Single and paired replacements in a minibinder against TsaE

The target was the tRNA threonylcarbamoyladenosine biosynthesis protein TsaE from a Gammaproteobacteria bacterium.

Target sequence: MAEQVKHAFFLADEEDTLAIGRAYAQCLKAPLVIFLEGDLGAGKTTFVRGVLQGLGASDIVVSPTYTLVEEYSTDDFVIHHLDLYRLTKPQDLEGLGFRDRVGQESVVFIEWPERAQSHLPEPDHRIQLSYRDEGRTLLIFSEGNSELDIVLR

Starting binder sequence: PPRYFHFSFDLFGEENFQRLVEFAQEHPDPFFEFLRDLYGDEDGEVSFEEIEEAVRKAFDDEDLAEELIEILREALQ

Here is the predicted structure of the unmutated complex.
């Protein structure tokens, strides 16, 4: 089944990115692997913060840029948030316990997946974020078993 | 409230949605300029005439403006 853009959002600021993350959170069901793609400052971590807000984990915002992995428990599943920006070799992914984090009760967000793409499973959703002088774009691609019905309003 | 525009595959249909996304990716600067004119309308009422005006203001190339207007006209029916 071909990967298709399912949602396109054209945003004014960071609060909009948070709001989309909160709405996306309401559609989540484990298991999922989600790639977050985009340049530095495009809003990848902000989007995950919005997701965590939507799941009631609201006040803990920890960027995994230096730790490479952060984990959050929710009522229904565990959120793993990986940032592979500082990953030097794809093989080092195994040292983060990646295979143990991908499972039936887990939702895994991966920033900078291109740093280890040959060592990662195919994502259920790809989210591409960009930041331009005029505004921000967030595109959600999905295929296969992923149904995503984002309702904002 | 957040100020954003949301376009979805399910709402617009596959053909119209793909045309819109491709157009926006090909002409990003004037496309965002068009959206900026529409940001901040808190009553939520944006007529198609207002959309047309915003597009024509953002796009110097009249052919590009007409292309976007037609995509939006077909998608919003």
């Amino acid at each position: 089944m071909a990967e298709q853009v399912k949602h396109a959002f054209f945003l004014a600021d960071e609060e909009d990115t948070l709001a989309i993350g909160r709405a996306y959170a309401q559609c989540l069901k484990a298991p999922l692997v989600i790639f977050l793609e985009g340049d530095l400052g495009a809003g990848k971590t902000t989007f995950v913060r919005g997701v965590l807000q939507g799941l009631g984990a609201s006040d803990i915002v920890v960027s995994p840029t230096y730790t490479l992995v952060e984990e959050y428990s929710t009522d229904d599943f565990v959120i793993h948030h990986l940032d592979l920006y500082r990953l030097t070799k794809p093989q080092d992914l195994e040292g983060l316990g990646f295979r143990d984090r991908v499972g039936q009760e887990s939702v895994v967000f991966i920033e900078w997946p291109e740093r280890a793409q040959s060592h990662l499973p195919e994502p259920d959703h790809r989210i591409q974020l960009s930041y331009r002088d005029e505004g921000r774009t967030l595109l959600i691609f999905s295929e296969g078993n992923s149904e995503l019905d984002i309702v904002l309003r | 409230p957040p100020r954003y525009f949301h376009f979805s595959f399910d709402l617009f249909g596959e053909e119209n949605f793909q045309r819109l996304v491709e157009f926006a990716q090909e002409h990003p600067d004037p496309f965002f300029e068009f959206l900026r004119d529409l940001y901040g309308d808190e009553d939520g009422e944006v007529s198609f005439e207002e959309i047309e005006e915003a597009v024509r203001k953002a796009f110097d190339d009249e052919d590009l403006a007409e292309e976007l207007i037609e995509i939006l006209r077909e998608a919003l029916q």

All structures and effects on binding described here were computed by a prediction model, and none was measured in the laboratory.

1. The replacement F7Y, in the binder's first strand, ranked worse than the starting design. It added a hydroxyl group to the aromatic ring. Neither sequence could be placed on the target with confidence, so no contacts were available to explain the difference. The starting design remained the parent.

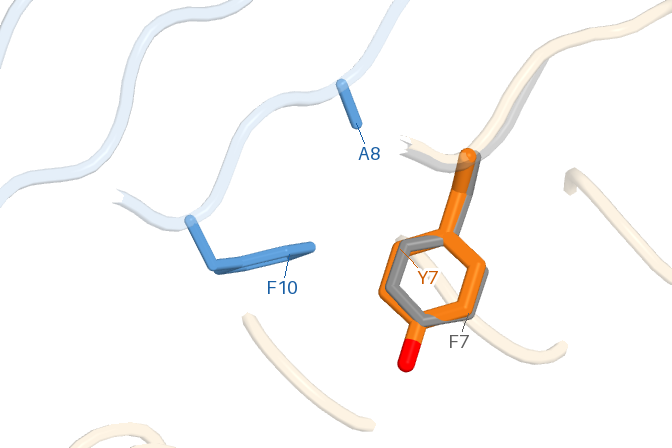
Close-up of F7Y with target residues A8 and F10, showing the old side chain in gray, the new one in orange and the target's residues in blue. In every panel, a dashed line is a polar contact in that particular model; the discussion ignores those that don't recur across predictions.

2. D29R, in the binder's second helix, was predicted to boost binding greatly. The parent, with D29, had no reliable placement, whereas the new design docked with R29 in a salt bridge to E134, in a target loop. An aspartate would be expected to repel that glutamate, so reversing the charge probably turned an unfavorable encounter into an anchor. This design became the parent.

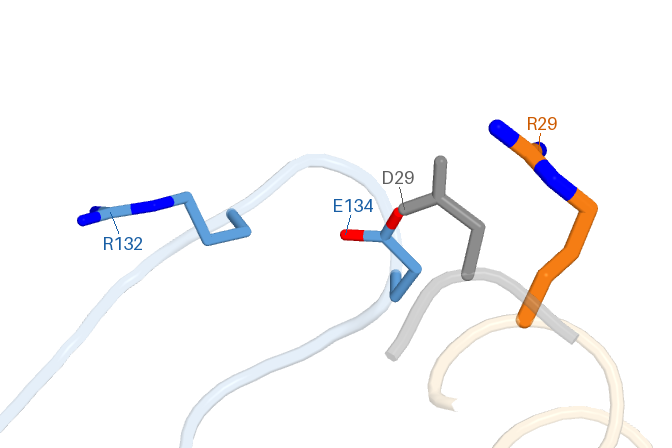
Close-up of D29R with target residues R132 and E134.

3. With F9H in a binder loop and F17H in the first helix, computed binding went down sharply. In the parent, binder F9 lay against target Q4 and K6 and shared a backbone hydrogen bond with K6, while binder F17 covered the target strand from V5 to A8. With both histidines present, the binder no longer had a dependable position. The smaller, more polar rings may have covered this strand poorly, but the two effects could not be separated. Both replacements were discarded.

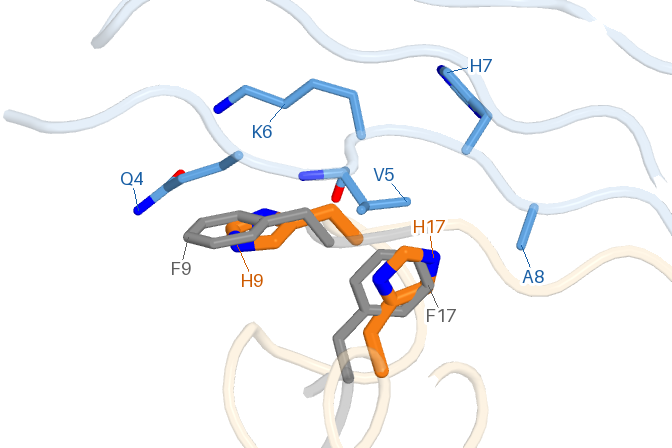
Close-up of F17H and F9H with target residues Q4, V5, K6, H7 and A8.

4. F5M, in the binder's first strand, was predicted to diminish binding. Like the phenylalanine, M5 formed a backbone hydrogen bond with target F10, and binder F32 gained a contact with target R136. These contacts did not account for the decline. One possibility is that the rigid ring supported the binder's strand better than a flexible methionine did. F5 was retained.

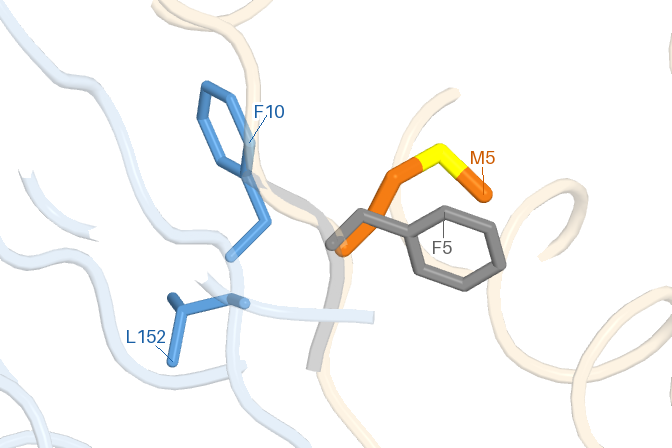
Close-up of F5M with target residues F10 and L152.

5. The modelled interface deteriorated with F17Y, in the binder's first helix. F17 had rested against target V5, K6, H7 and A8. Y17 hydrogen-bonded to the backbone of V5 and A8 but kept its packing only with V5. Elsewhere, binder R3 gained contacts with target E15 and D16, and binder Y4 with target L152, while binder P28 lost target E134 and binder F32 lost both E134 and G135. Accommodating the hydroxyl may have shifted the binder, at a cost in packing that the new hydrogen bonds did not repay. The parent was unchanged.

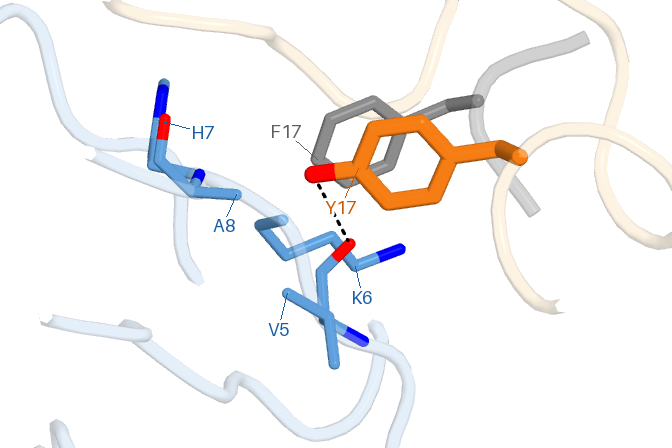
Close-up of F17Y with target residues V5, K6, H7 and A8.

6. Y4L, in the loop preceding the binder's first strand, ranked far worse. Y4 had lain against target F9, L11, D16 and I20, a largely hydrophobic patch between a strand and a helix. L4 kept L11, D16 and I20 and reached L152, but lost target F9. The size of the decline suggested that this patch needed the reach and flat face of an aromatic ring, and that hydrophobicity alone was insufficient. Y4 was kept.

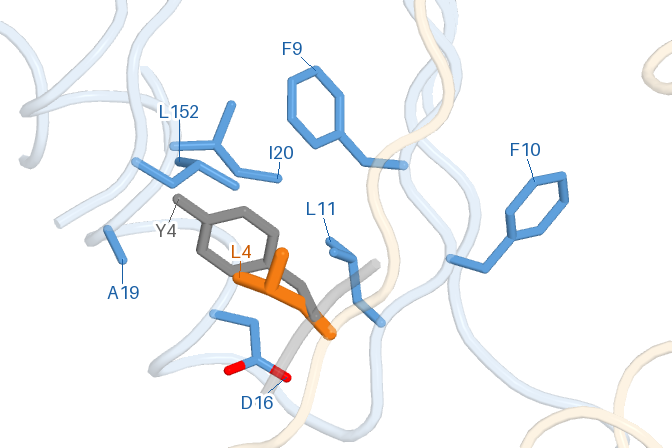
Close-up of Y4L with target residues F9, F10, L11, D16, A19, I20 and L152.

7. Together, F5L and F7Y in the binder's first strand were predicted to diminish binding severely. In the parent, this strand paired with the target through backbone hydrogen bonds from binder F5 to target F10 and from binder F7 to target A8, and the F7 ring also leaned on F10. The new design could not be docked reliably. Each position had already fared worse when changed alone, in designs 1 and 4, but neither replacement could be singled out here. Neither was carried forward.

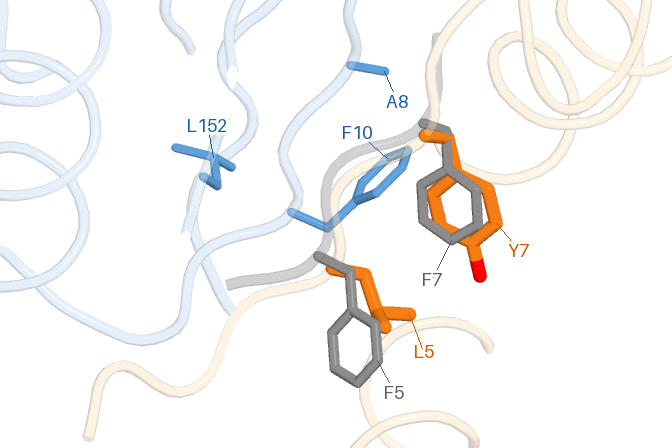
Close-up of F7Y and F5L with target residues A8, F10 and L152.

8. Computed binding went down with F32M and Y39R, both in the binder's second helix. F32 had contacted target F10, E134 and G135, whereas M32 reached only F10. Y39 had touched target A12, and R39 found no consistent partner. Binder P28 and R36 also lost their contacts with target E134, although binder Y4 gained interactions with target D16 and A19, and binder V21 with target L139. The helix appeared to have loosened its hold on the E134 loop, but this design alone could not show which replacement was responsible. The parent was retained.

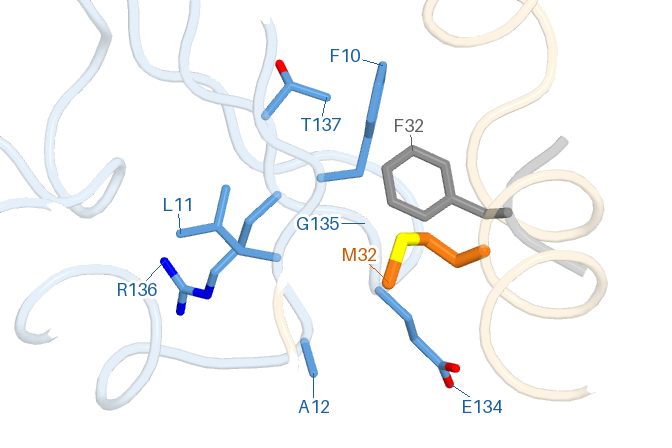
Close-up of F32M with target residues F10, L11, A12, E134, G135, R136 and T137.

9. F9Q, in the loop following the binder's first strand, was predicted to boost binding. The phenylalanine had lain against target Q4 and K6. Q9 preserved the packing and backbone hydrogen bond with K6, and added hydrogen bonds to target Q4 and the backbone of V5. Binder E14 also came into contact with target Q4, and binder V21 with target L139. This end of the target strand offers polar groups, which an amide can probably satisfy better than a phenyl ring. The design, carrying D29R and F9Q, became the parent.

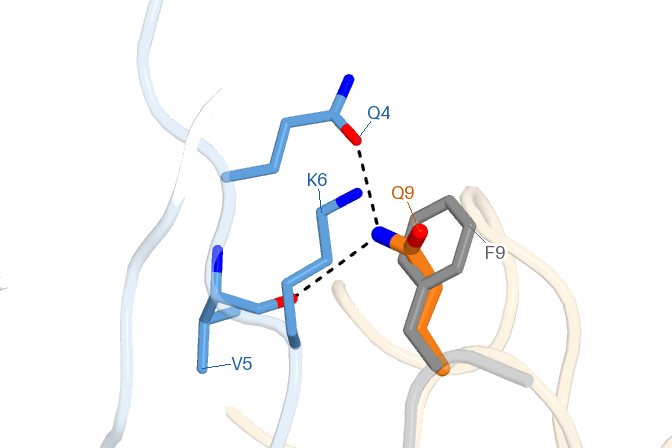
Close-up of F9Q with target residues Q4, V5 and K6.

10. With V21N, in the binder's first helix, the modelled interface deteriorated sharply. V21 had nestled against target V5 and L139, both nonpolar strand residues. With asparagine there, the model could not settle on a placement for the binder. A polar amide in this hydrophobic spot would probably have given up water without finding hydrogen-bond partners. V21 stayed.

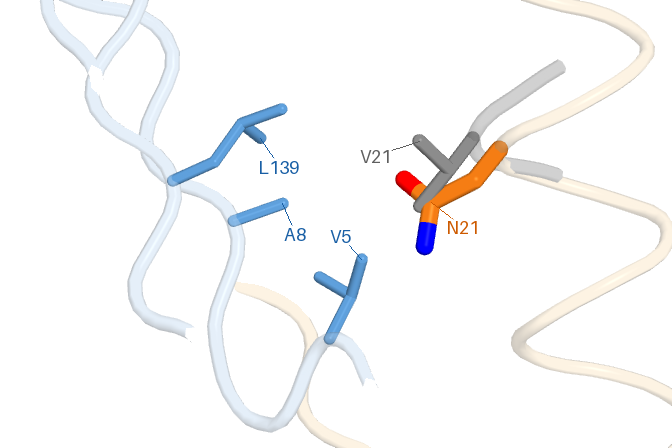
Close-up of V21N with target residues V5, A8 and L139.

11. The combination of D10E in a binder loop and Y39R in the second helix ranked better. In this parent, neither D10 nor Y39 contacted the target consistently. E10 formed a salt bridge with target R153, plausibly because of its extra methylene group, while R39 hydrogen-bonded to the backbone of target F10 and rested against A12. In addition, binder R3 reached target A12, and binder Y4 gained a hydrogen bond involving the backbone with target D16. Both new side chains engaged the target, so the gain could not be credited to either alone. Both joined D29R and F9Q in the new parent.

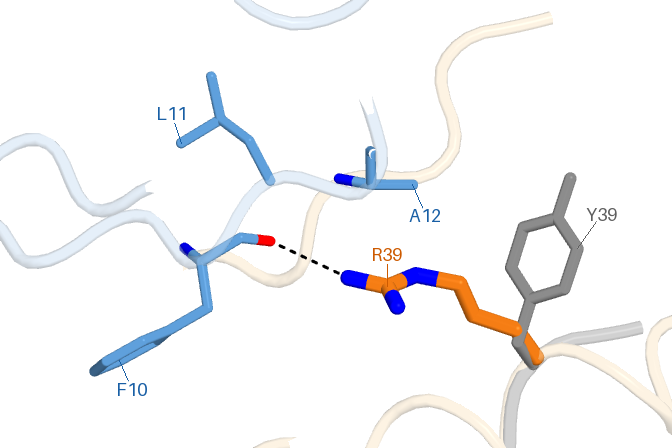
Close-up of Y39R with target residues F10, L11 and A12.

12. F32M on its own, in the binder's second helix, was predicted to diminish binding greatly. F32 had spanned target F10, E134, G135 and R136, and M32 again kept only F10. As in design 8, binder P28 and R36 lost their contacts with target E134, and here binder R39 also lost target A12. The broad ring appeared to seat the helix across both F10 and the E134 loop, which the slimmer methionine could not do. This made F32M a likely contributor to the decline in design 8. The replacement was dropped.

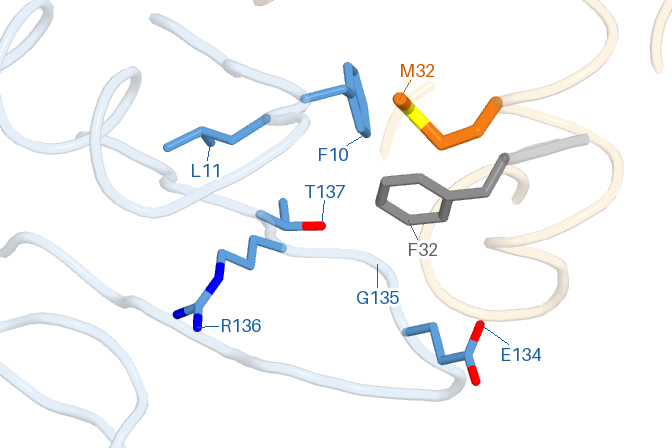
Close-up of F32M with target residues F10, L11, E134, G135, R136 and T137.

13. Computed binding went down with F7L, in the binder's first strand. L7 kept both the backbone hydrogen bond with target A8 and the contact with target F10, so the differences lay elsewhere. Binder Q25 gained contacts with target Q128 and L139, and binder E26 formed a salt bridge with target R132, while binder R3 lost target A12 and D16 and binder P28 lost target E134. The smaller side chain may have let the binder settle at a less favorable angle. F7 was retained.

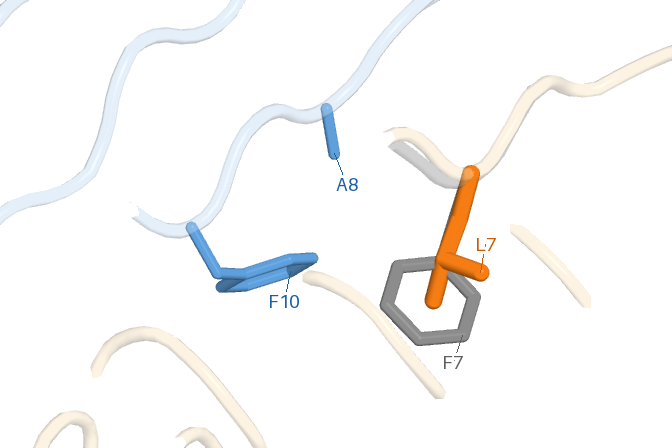
Close-up of F7L with target residues A8 and F10.

14. Q9L, in the loop after the binder's first strand, ranked worse. L9 lay against target Q4 and K6 and kept the backbone hydrogen bond with K6, much as the original phenylalanine had. It lacked the glutamine's hydrogen bonds to target Q4 and the V5 backbone, and binder E14 no longer rested against Q4. This supported the inference that the amide mattered more than bulk at this position. The parent kept Q9.

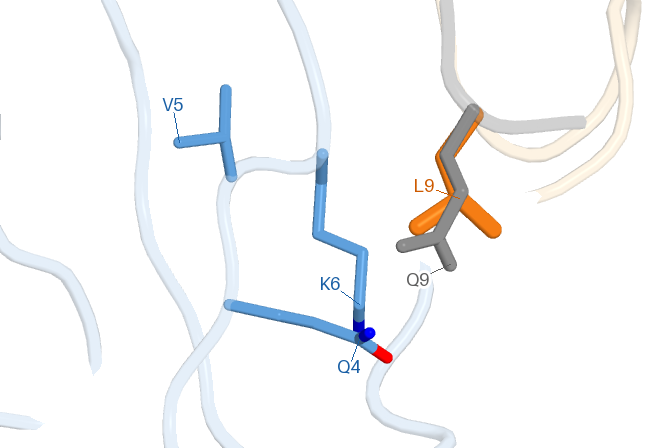
Close-up of Q9L with target residues Q4, V5 and K6.

15. E14P, in the binder's first helix, left computed binding essentially unchanged. E14 had hydrogen-bonded to target Q4 and lain against it, whereas P14 only grazed that residue. The glutamate's interaction therefore seemed dispensable, or its loss was offset, since proline is often well tolerated near the start of a helix. With no clear gain, the parent stood.

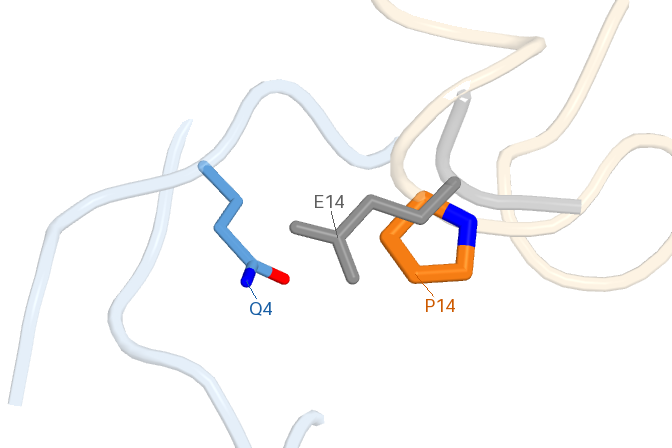
Close-up of E14P with target residue Q4.

16. The modelled interface deteriorated with P2K, in the binder's N-terminal loop. P2 had only brushed target D16 and A19, and K2 made similarly marginal contact with target R153. The clearer losses were next door, where binder R3 lost target A12 and both R3 and Y4 lost their backbone hydrogen bonds to target D16. The rigid proline may have held these neighbors in position, and a lysine near R153 would also have brought like charges together. P2 was kept.

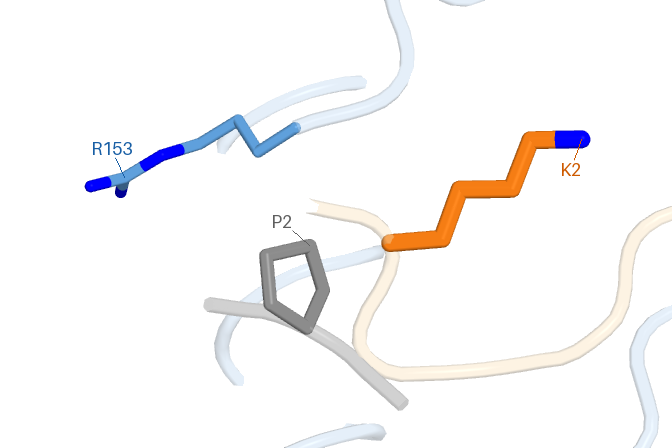
Close-up of P2K with target residue R153, with the old binder laid onto the new pose.

17. Q9R, in the loop after the binder's first strand, was predicted to diminish binding markedly. R9 kept the hydrogen bonds to the backbone of target V5 and K6 and lay against Q4 and K6, but lacked the glutamine's hydrogen bond to Q4. Binder E14 also lost its packing with target Q4, and binder V21 with target L139. A long, positively charged side chain beside target K6 may have been both repelled and hard to fit, which could explain why it fared worse than leucine. The replacement was not adopted.

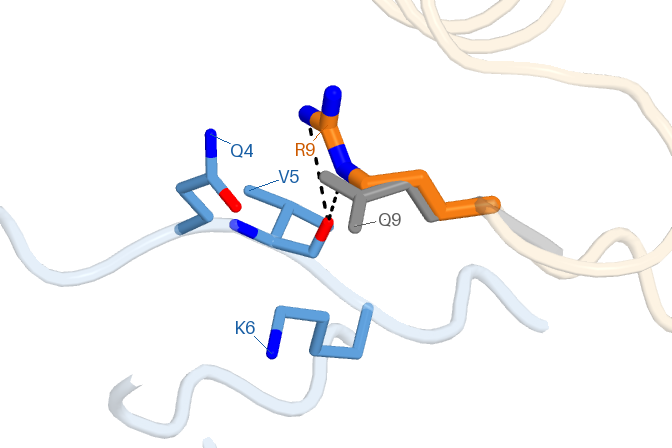
Close-up of Q9R with target residues Q4, V5 and K6.

The best design overall was design 11, which carried F9Q, D10E, D29R and Y39R. It ranked far better than the starting design, and its interface was predicted with confidence.

Final binder sequence: PPRYFHFSQELFGEENFQRLVEFAQEHPRPFFEFLRDLRGDEDGEVSFEEIEEAVRKAFDDEDLAEELIEILREALQ

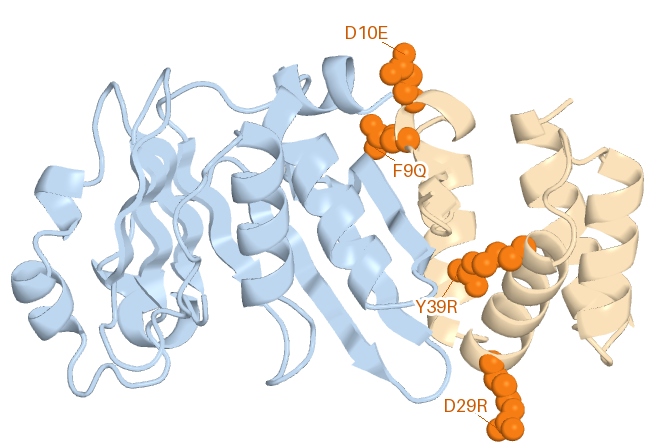
The whole final complex, with the target in pale blue, the binder in pale orange and the side chains that differ from the start as orange spheres.

Against TsaE, the predictions favored a binder that paired with the target strand from K6 to F10 through the backbone of binder residues 5, 7 and 9, and surrounded that pairing with aromatic and nonpolar side chains. Phenylalanine was preferred at binder positions 5 and 7, at 17 over target V5 to A8, and at 32 across target F10 and the E134 loop. Binder position 4 favored tyrosine against target F9, L11, D16 and I20, position 21 favored a nonpolar valine against target V5 and L139, and position 2 favored proline over lysine.

Around this core, the predictions favored polar side chains matched to their partners. These were a neutral amide at binder position 9 for target Q4 and the V5 backbone, and arginine at 29 beside target E134, although the final model showed packing there rather than the earlier salt bridge. Glutamate at binder position 10 for target R153 and arginine at 39 for the target F10 backbone were supported only as a pair, and position 14 tolerated proline. The predictions argued against exchanging the aromatic rings for leucine or methionine, adding polar groups at binder positions 7, 17 or 21, and placing a positive charge at 9 or a negative one at 29.